Side-chain chemistry at the interface between a nanobody and a toxin

The site on this toxin poses a mixed chemical problem. A helix rich in basic side chains lies beside a partly nonpolar loop and several tyrosines, so a binder must accommodate charge, exposed backbone and hydrophobic surface together. The binder is a nanobody, numbered sequentially along its chain. All structures and binding effects described here are computed predictions, not experimental findings.

The target sequence is MNYFLHFLCYSNKKHYICNIKREASMKYSELHRKLRKAGCYPTNRVIAGHPEWYSPLTGKYFPTSHHEKQEVASGTLRKIYRDAGL

The starting nanobody is QVQLQESGGGLVQAGGSLRLSCAASGQTDNINGMGWFRQAPGKEREFVALINWKRGKIYYADSVQGRFTISRDNAETTVYLQMNSLKPEDTAVYYCAARLPNEKNPGGVTVYWGQGTQVTVSS

Initially, the nanobody's framework meets the target helix, with E44 forming salt bridges to target R33 and K34, E46 resting against target K37, and F47 hydrogen bonding to K37 backbone to backbone. Binder F37, L50, V111 and W113 surround target loop residue L57, while CDR2 reaches the target's tyrosines and CDR3 follows the loop to K60. Each trial modifies the parent, meaning the best design so far.

The first trial makes V111E in CDR3. Versus the parent, this variant is predicted to bind far worse. Valine packs against target L57, whereas the glutamate variant has no reliable pose. A carboxylate is probably costly to bury against leucine, and valine stays.

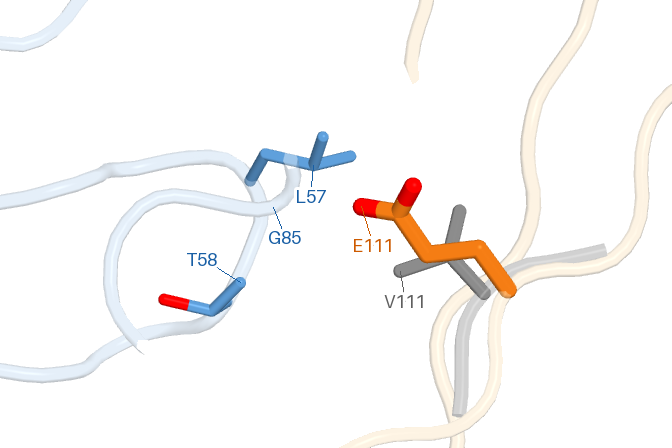
V111E overlaid on the parent's pose near target L57, T58 and G85, with the old side chain gray, the new one orange and target residues blue. These views use one predicted model apiece and draw its polar contacts as dashes; the text goes by what most predictions agree on, which may be fewer bonds.

With R99K, also in CDR3, the binder likely ranks far below the parent in predicted binding. Arginine hydrogen bonds to the backbone of target P56 and L57 and lies against T58, but lysine yields no dependable complex. Since the charge is conserved, the reach and multiple donors of the guanidinium group appear to matter.

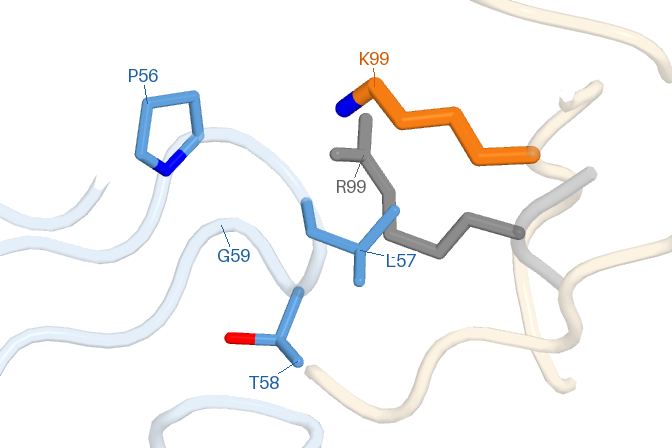
R99K beside target P56, L57, T58 and G59.

Y59D, R99S, G107Y and V111L, when placed in the parent, shift predicted binding very unfavorably. Binder Y59, in CDR2, packs against target Y41, Y54 and P56 and hydrogen bonds to Y54, while the backbone of G107, in CDR3, bonds to target K60. The variant cannot be placed with confidence. Losing the ring and the arginine could each be damaging, but the effects are inseparable here.

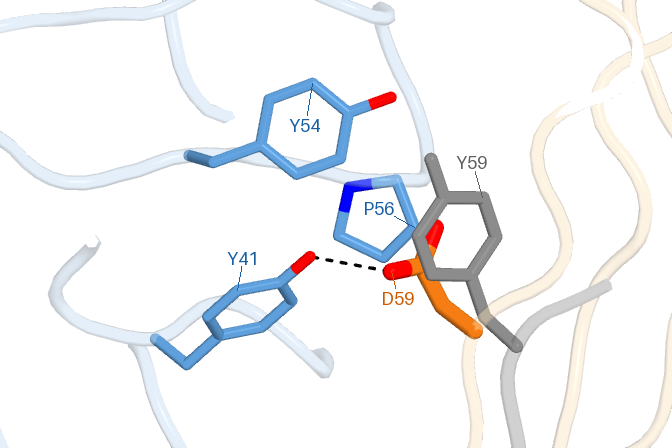
Y59D near target Y41, Y54 and P56.

Versus the parent, R55K in CDR2 is predicted to bind about equally well. Neither basic side chain makes a persistent target contact, which plausibly explains the indifference. The parent keeps its arginine.

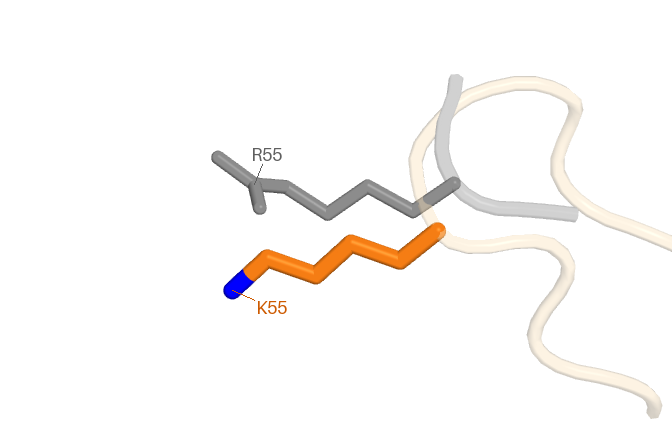
R55K, with no target residue close enough to draw.

With G107M, G108D, V109N and V111L, the binder likely falls far below the parent in modelled binding. In the parent, this CDR3 stretch bonds to target K60 through G107, grazes it through G108, and covers T58 and L57 with the valines. No credible pose remains. Replacing both glycines may restrict the backbone, although the valine substitutions could also be responsible.

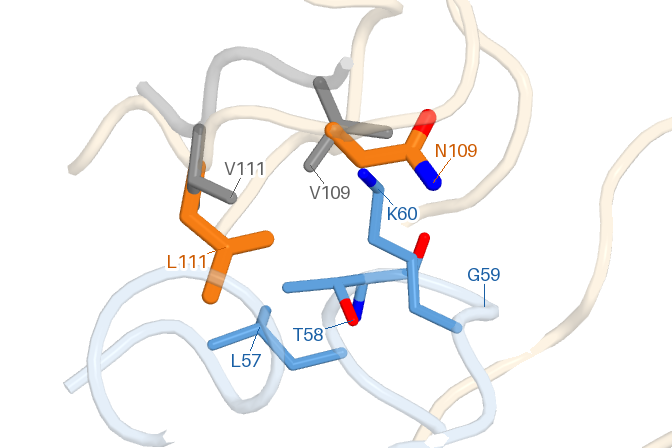
V109N and V111L overlaid on the parent's pose, near target L57, T58, G59 and K60.

Introduced together, L50F, Y59E, R99H and V109I move predicted binding sharply in the unfavorable direction. Binder L50, in CDR2, sits against target P56 and L57, and the other three positions also touch this loop. The variant's placement is uncertain, and crowding by phenylalanine, loss of the tyrosine ring and histidine's shorter reach are all possible causes.

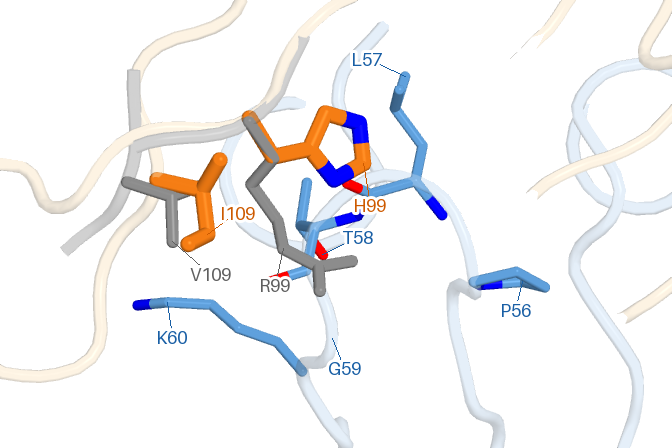
R99H and V109I on the parent's pose, with target P56, L57, T58, G59 and K60.

Versus the parent, the combination of L50W, Y59F, G107Y and V109R is expected to bind much more weakly. The original residues contact the target's tyrosines, loop and K60, while the replacements give no trustworthy pose. Three add considerable bulk, which may not fit, and Y59F removes the hydroxyl available to bond with target Y54.

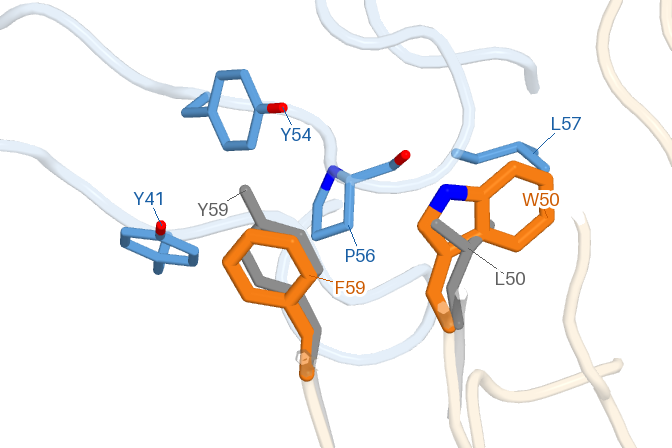
Y59F and L50W on the parent's pose, near target Y41, Y54, P56 and L57.

With L50W, R99H, G107T and G108E, the binder likely ranks well beneath the parent in predicted binding. The residues replaced touch target P56, L57, T58 and K60, and no pose is resolved without them. Glutamate near K60 might offer electrostatic attraction, but any such benefit does not rescue this combination. The starting design remains the parent.

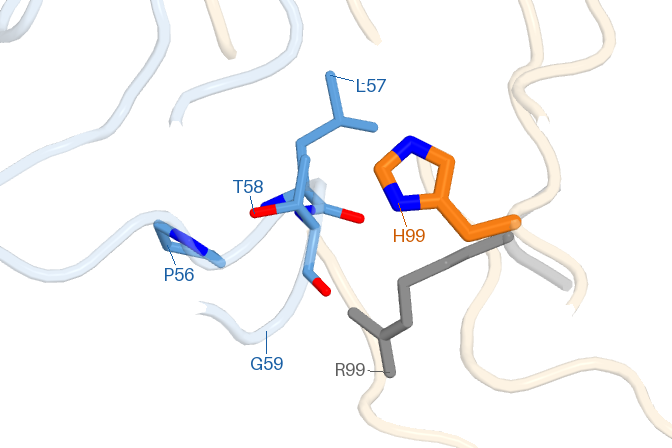
R99H overlaid on the parent's pose, beside target P56, L57, T58 and G59.

L100A, when placed in the parent's CDR3, shifts predicted binding very favorably. Neither leucine nor alanine steadily touches the target, and binder E46 even loses its contact with target K37, so the contacts do not explain the gain. A smaller neighbor may help R99 and its loop settle. This variant becomes the parent.

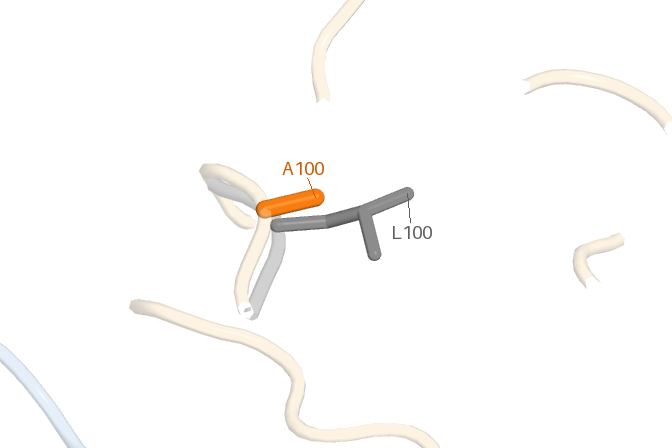
L100A, with no target residue within drawing distance.

Versus the new parent, R99N is predicted to bind far worse. Arginine's bonds to the backbone of target P56 and L57 and its packing on T58 give way to an undetermined pose. Asparagine can donate hydrogen bonds but is short and neutral, supporting the inference that this position needs arginine's particular geometry.

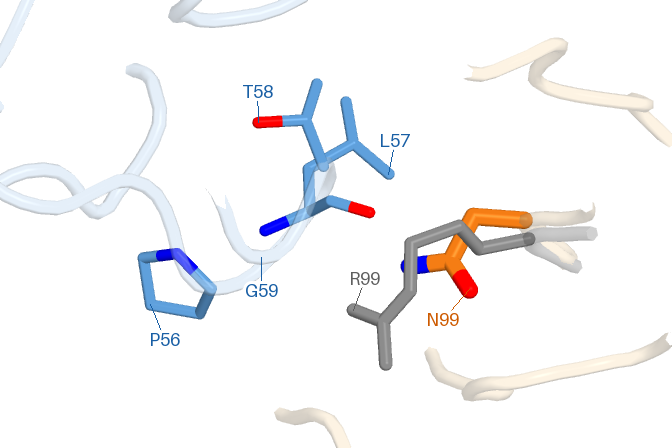
R99N on the parent's pose, near target P56, L57, T58 and G59.

With V111I, the binder likely ranks above the parent in predicted binding. Both residues pack against target L57. Isoleucine retains valine's branching and, unlike glutamate, its nonpolar character, and the extra carbon probably fills the space better. The substitution is carried forward.

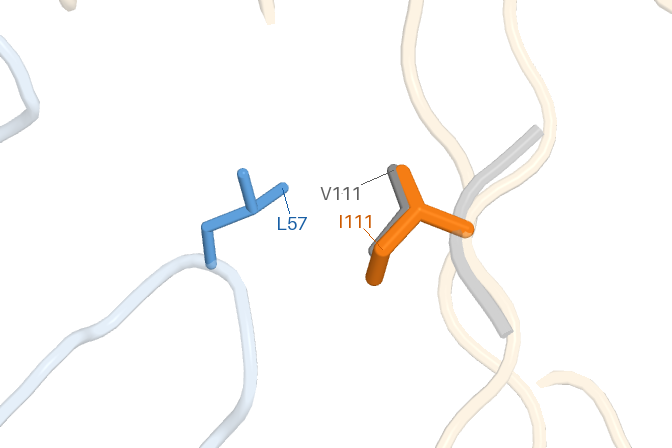
V111I beside target L57.

Y59F, G107E, V109Y and I111S, placed together in the parent, shift modelled binding strongly for the worse. In this parent, binder Y59 packs against target Y41, Y54 and P56 without its earlier hydrogen bond, G107 bonds to K60, V109 touches T58 and K60, and I111 covers L57. The variant has no convincing pose. Serine probably covers L57 poorly, though no single substitution can be blamed.

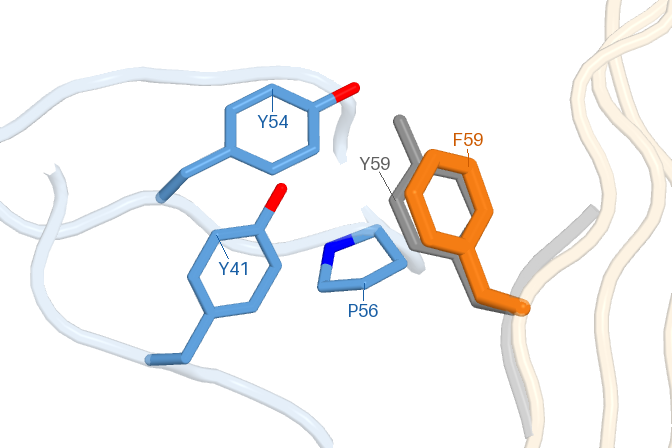
Y59F overlaid on the parent's pose, with target Y41, Y54 and P56.

Versus the parent, P101A in CDR3 is predicted to bind worse. Neither residue maintains a target contact, so any effect is presumably indirect, perhaps through proline's restraint of the loop. Proline is retained.

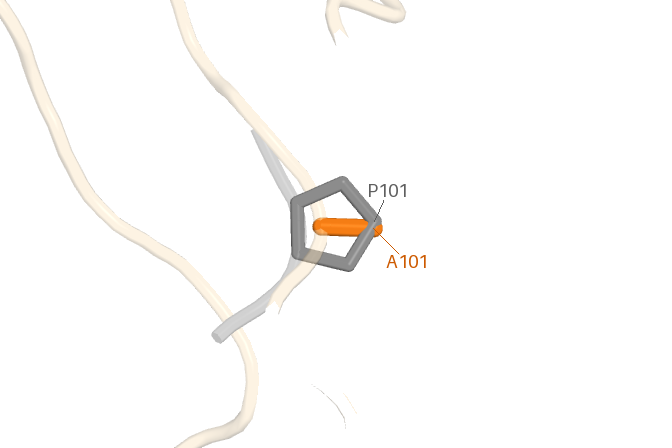
P101A, with no target residue near enough to show.

With R55K, now tested alongside A100 and I111, the binder likely ranks level with the parent in predicted binding. Again neither side chain engages the target steadily, and the parent is unchanged.

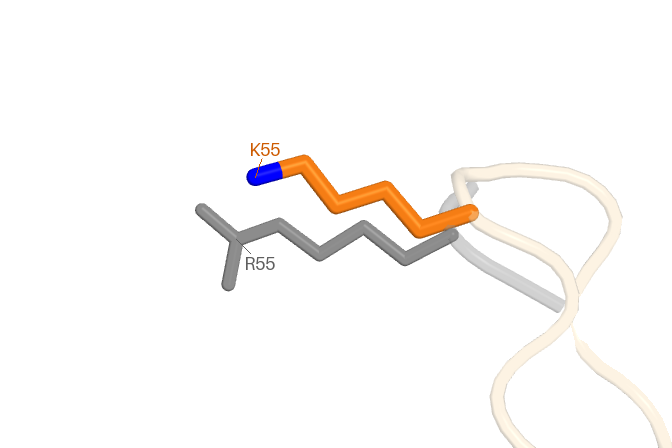
R55K, with no target residue in drawing range.

G33A in CDR1 and N52D, R55K and G56D in CDR2, when placed in the parent, shift predicted binding favorably. Binder K55 now packs against target Y54 and hydrogen bonds to target Y61. Binder N52 brushes target Y54 and P56, whereas D52 brushes only Y54, and binder positions 33 and 56 make no lasting contact before or after. Because R55K alone is neutral, the new aspartates may be orienting the lysine, but credit belongs to the group. All four are carried forward.

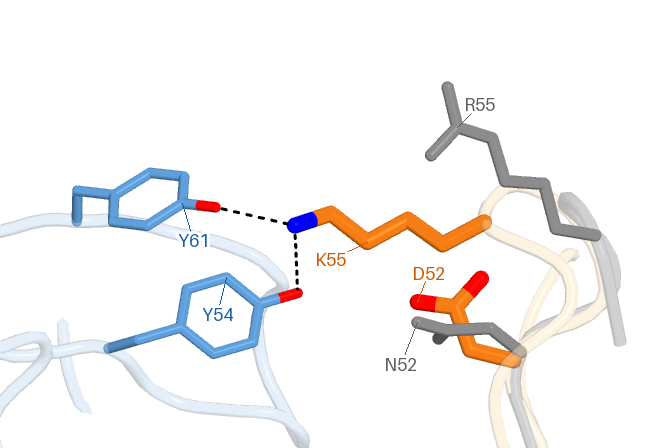
R55K and N52D near target Y54 and Y61, with the previous binder overlaid on the new pose.

Versus this parent, D52T is predicted to bind worse. The light contact with target Y54 disappears, as do the contacts of binder K55 with target Y54 and Y61. Lysine thus engages with aspartate at binder position 52 but not with asparagine or threonine, suggesting that the carboxylate holds it in place. Aspartate stays.

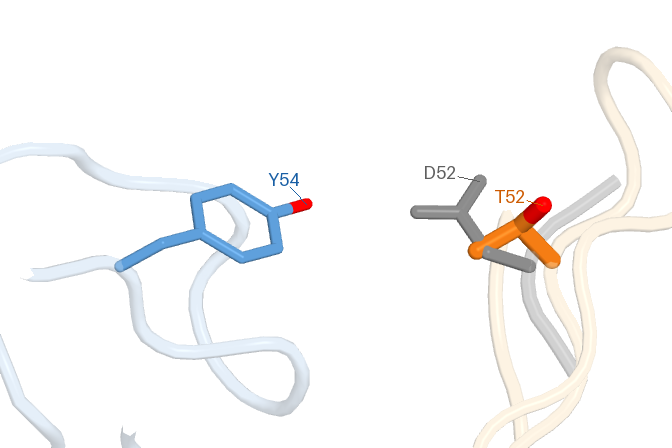
D52T beside target Y54.

The best design carries G33A, N52D, R55K, G56D, L100A and V111I, and is predicted to bind far better than the start, with a confidently modelled interface.

Its sequence is QVQLQESGGGLVQAGGSLRLSCAASGQTDNINAMGWFRQAPGKEREFVALIDWKKDKIYYADSVQGRFTISRDNAETTVYLQMNSLKPEDTAVYYCAARAPNEKNPGGVTIYWGQGTQVTVSS

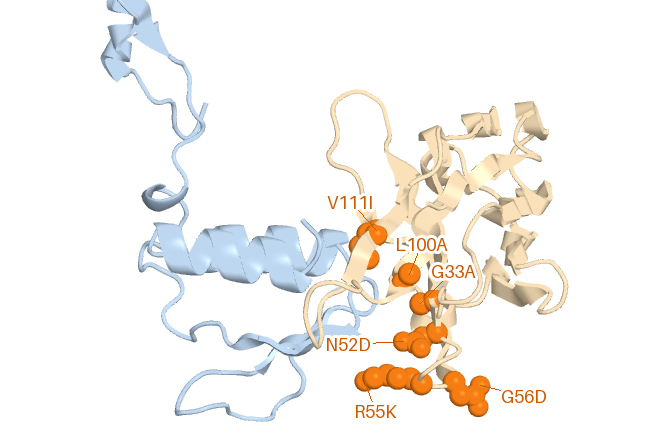
The final complex, with the target pale blue, the binder pale orange and side chains differing from the start as orange spheres.

The predictions favor a binder that encloses target L57 with nonpolar side chains, here F37, L50, W113 and preferably isoleucine at 111, and that bonds to the backbone of target P56 and L57 through arginine at 99. The target's tyrosines are met by binder Y59 and by K55, apparently supported by D52. Binder E44 and E46 pair with target R33, K34 and K37, and F47 lies on the helix, although these framework residues are never varied. Within CDR3, the predictions favor alanine at 100 and proline at 101. They disfavor a carboxylate against target L57 and lysine or asparagine in place of R99. They also disfavor replacing several contact residues at once, including binder L50, Y59, G107 and V109, whose individual tolerances remain unresolved.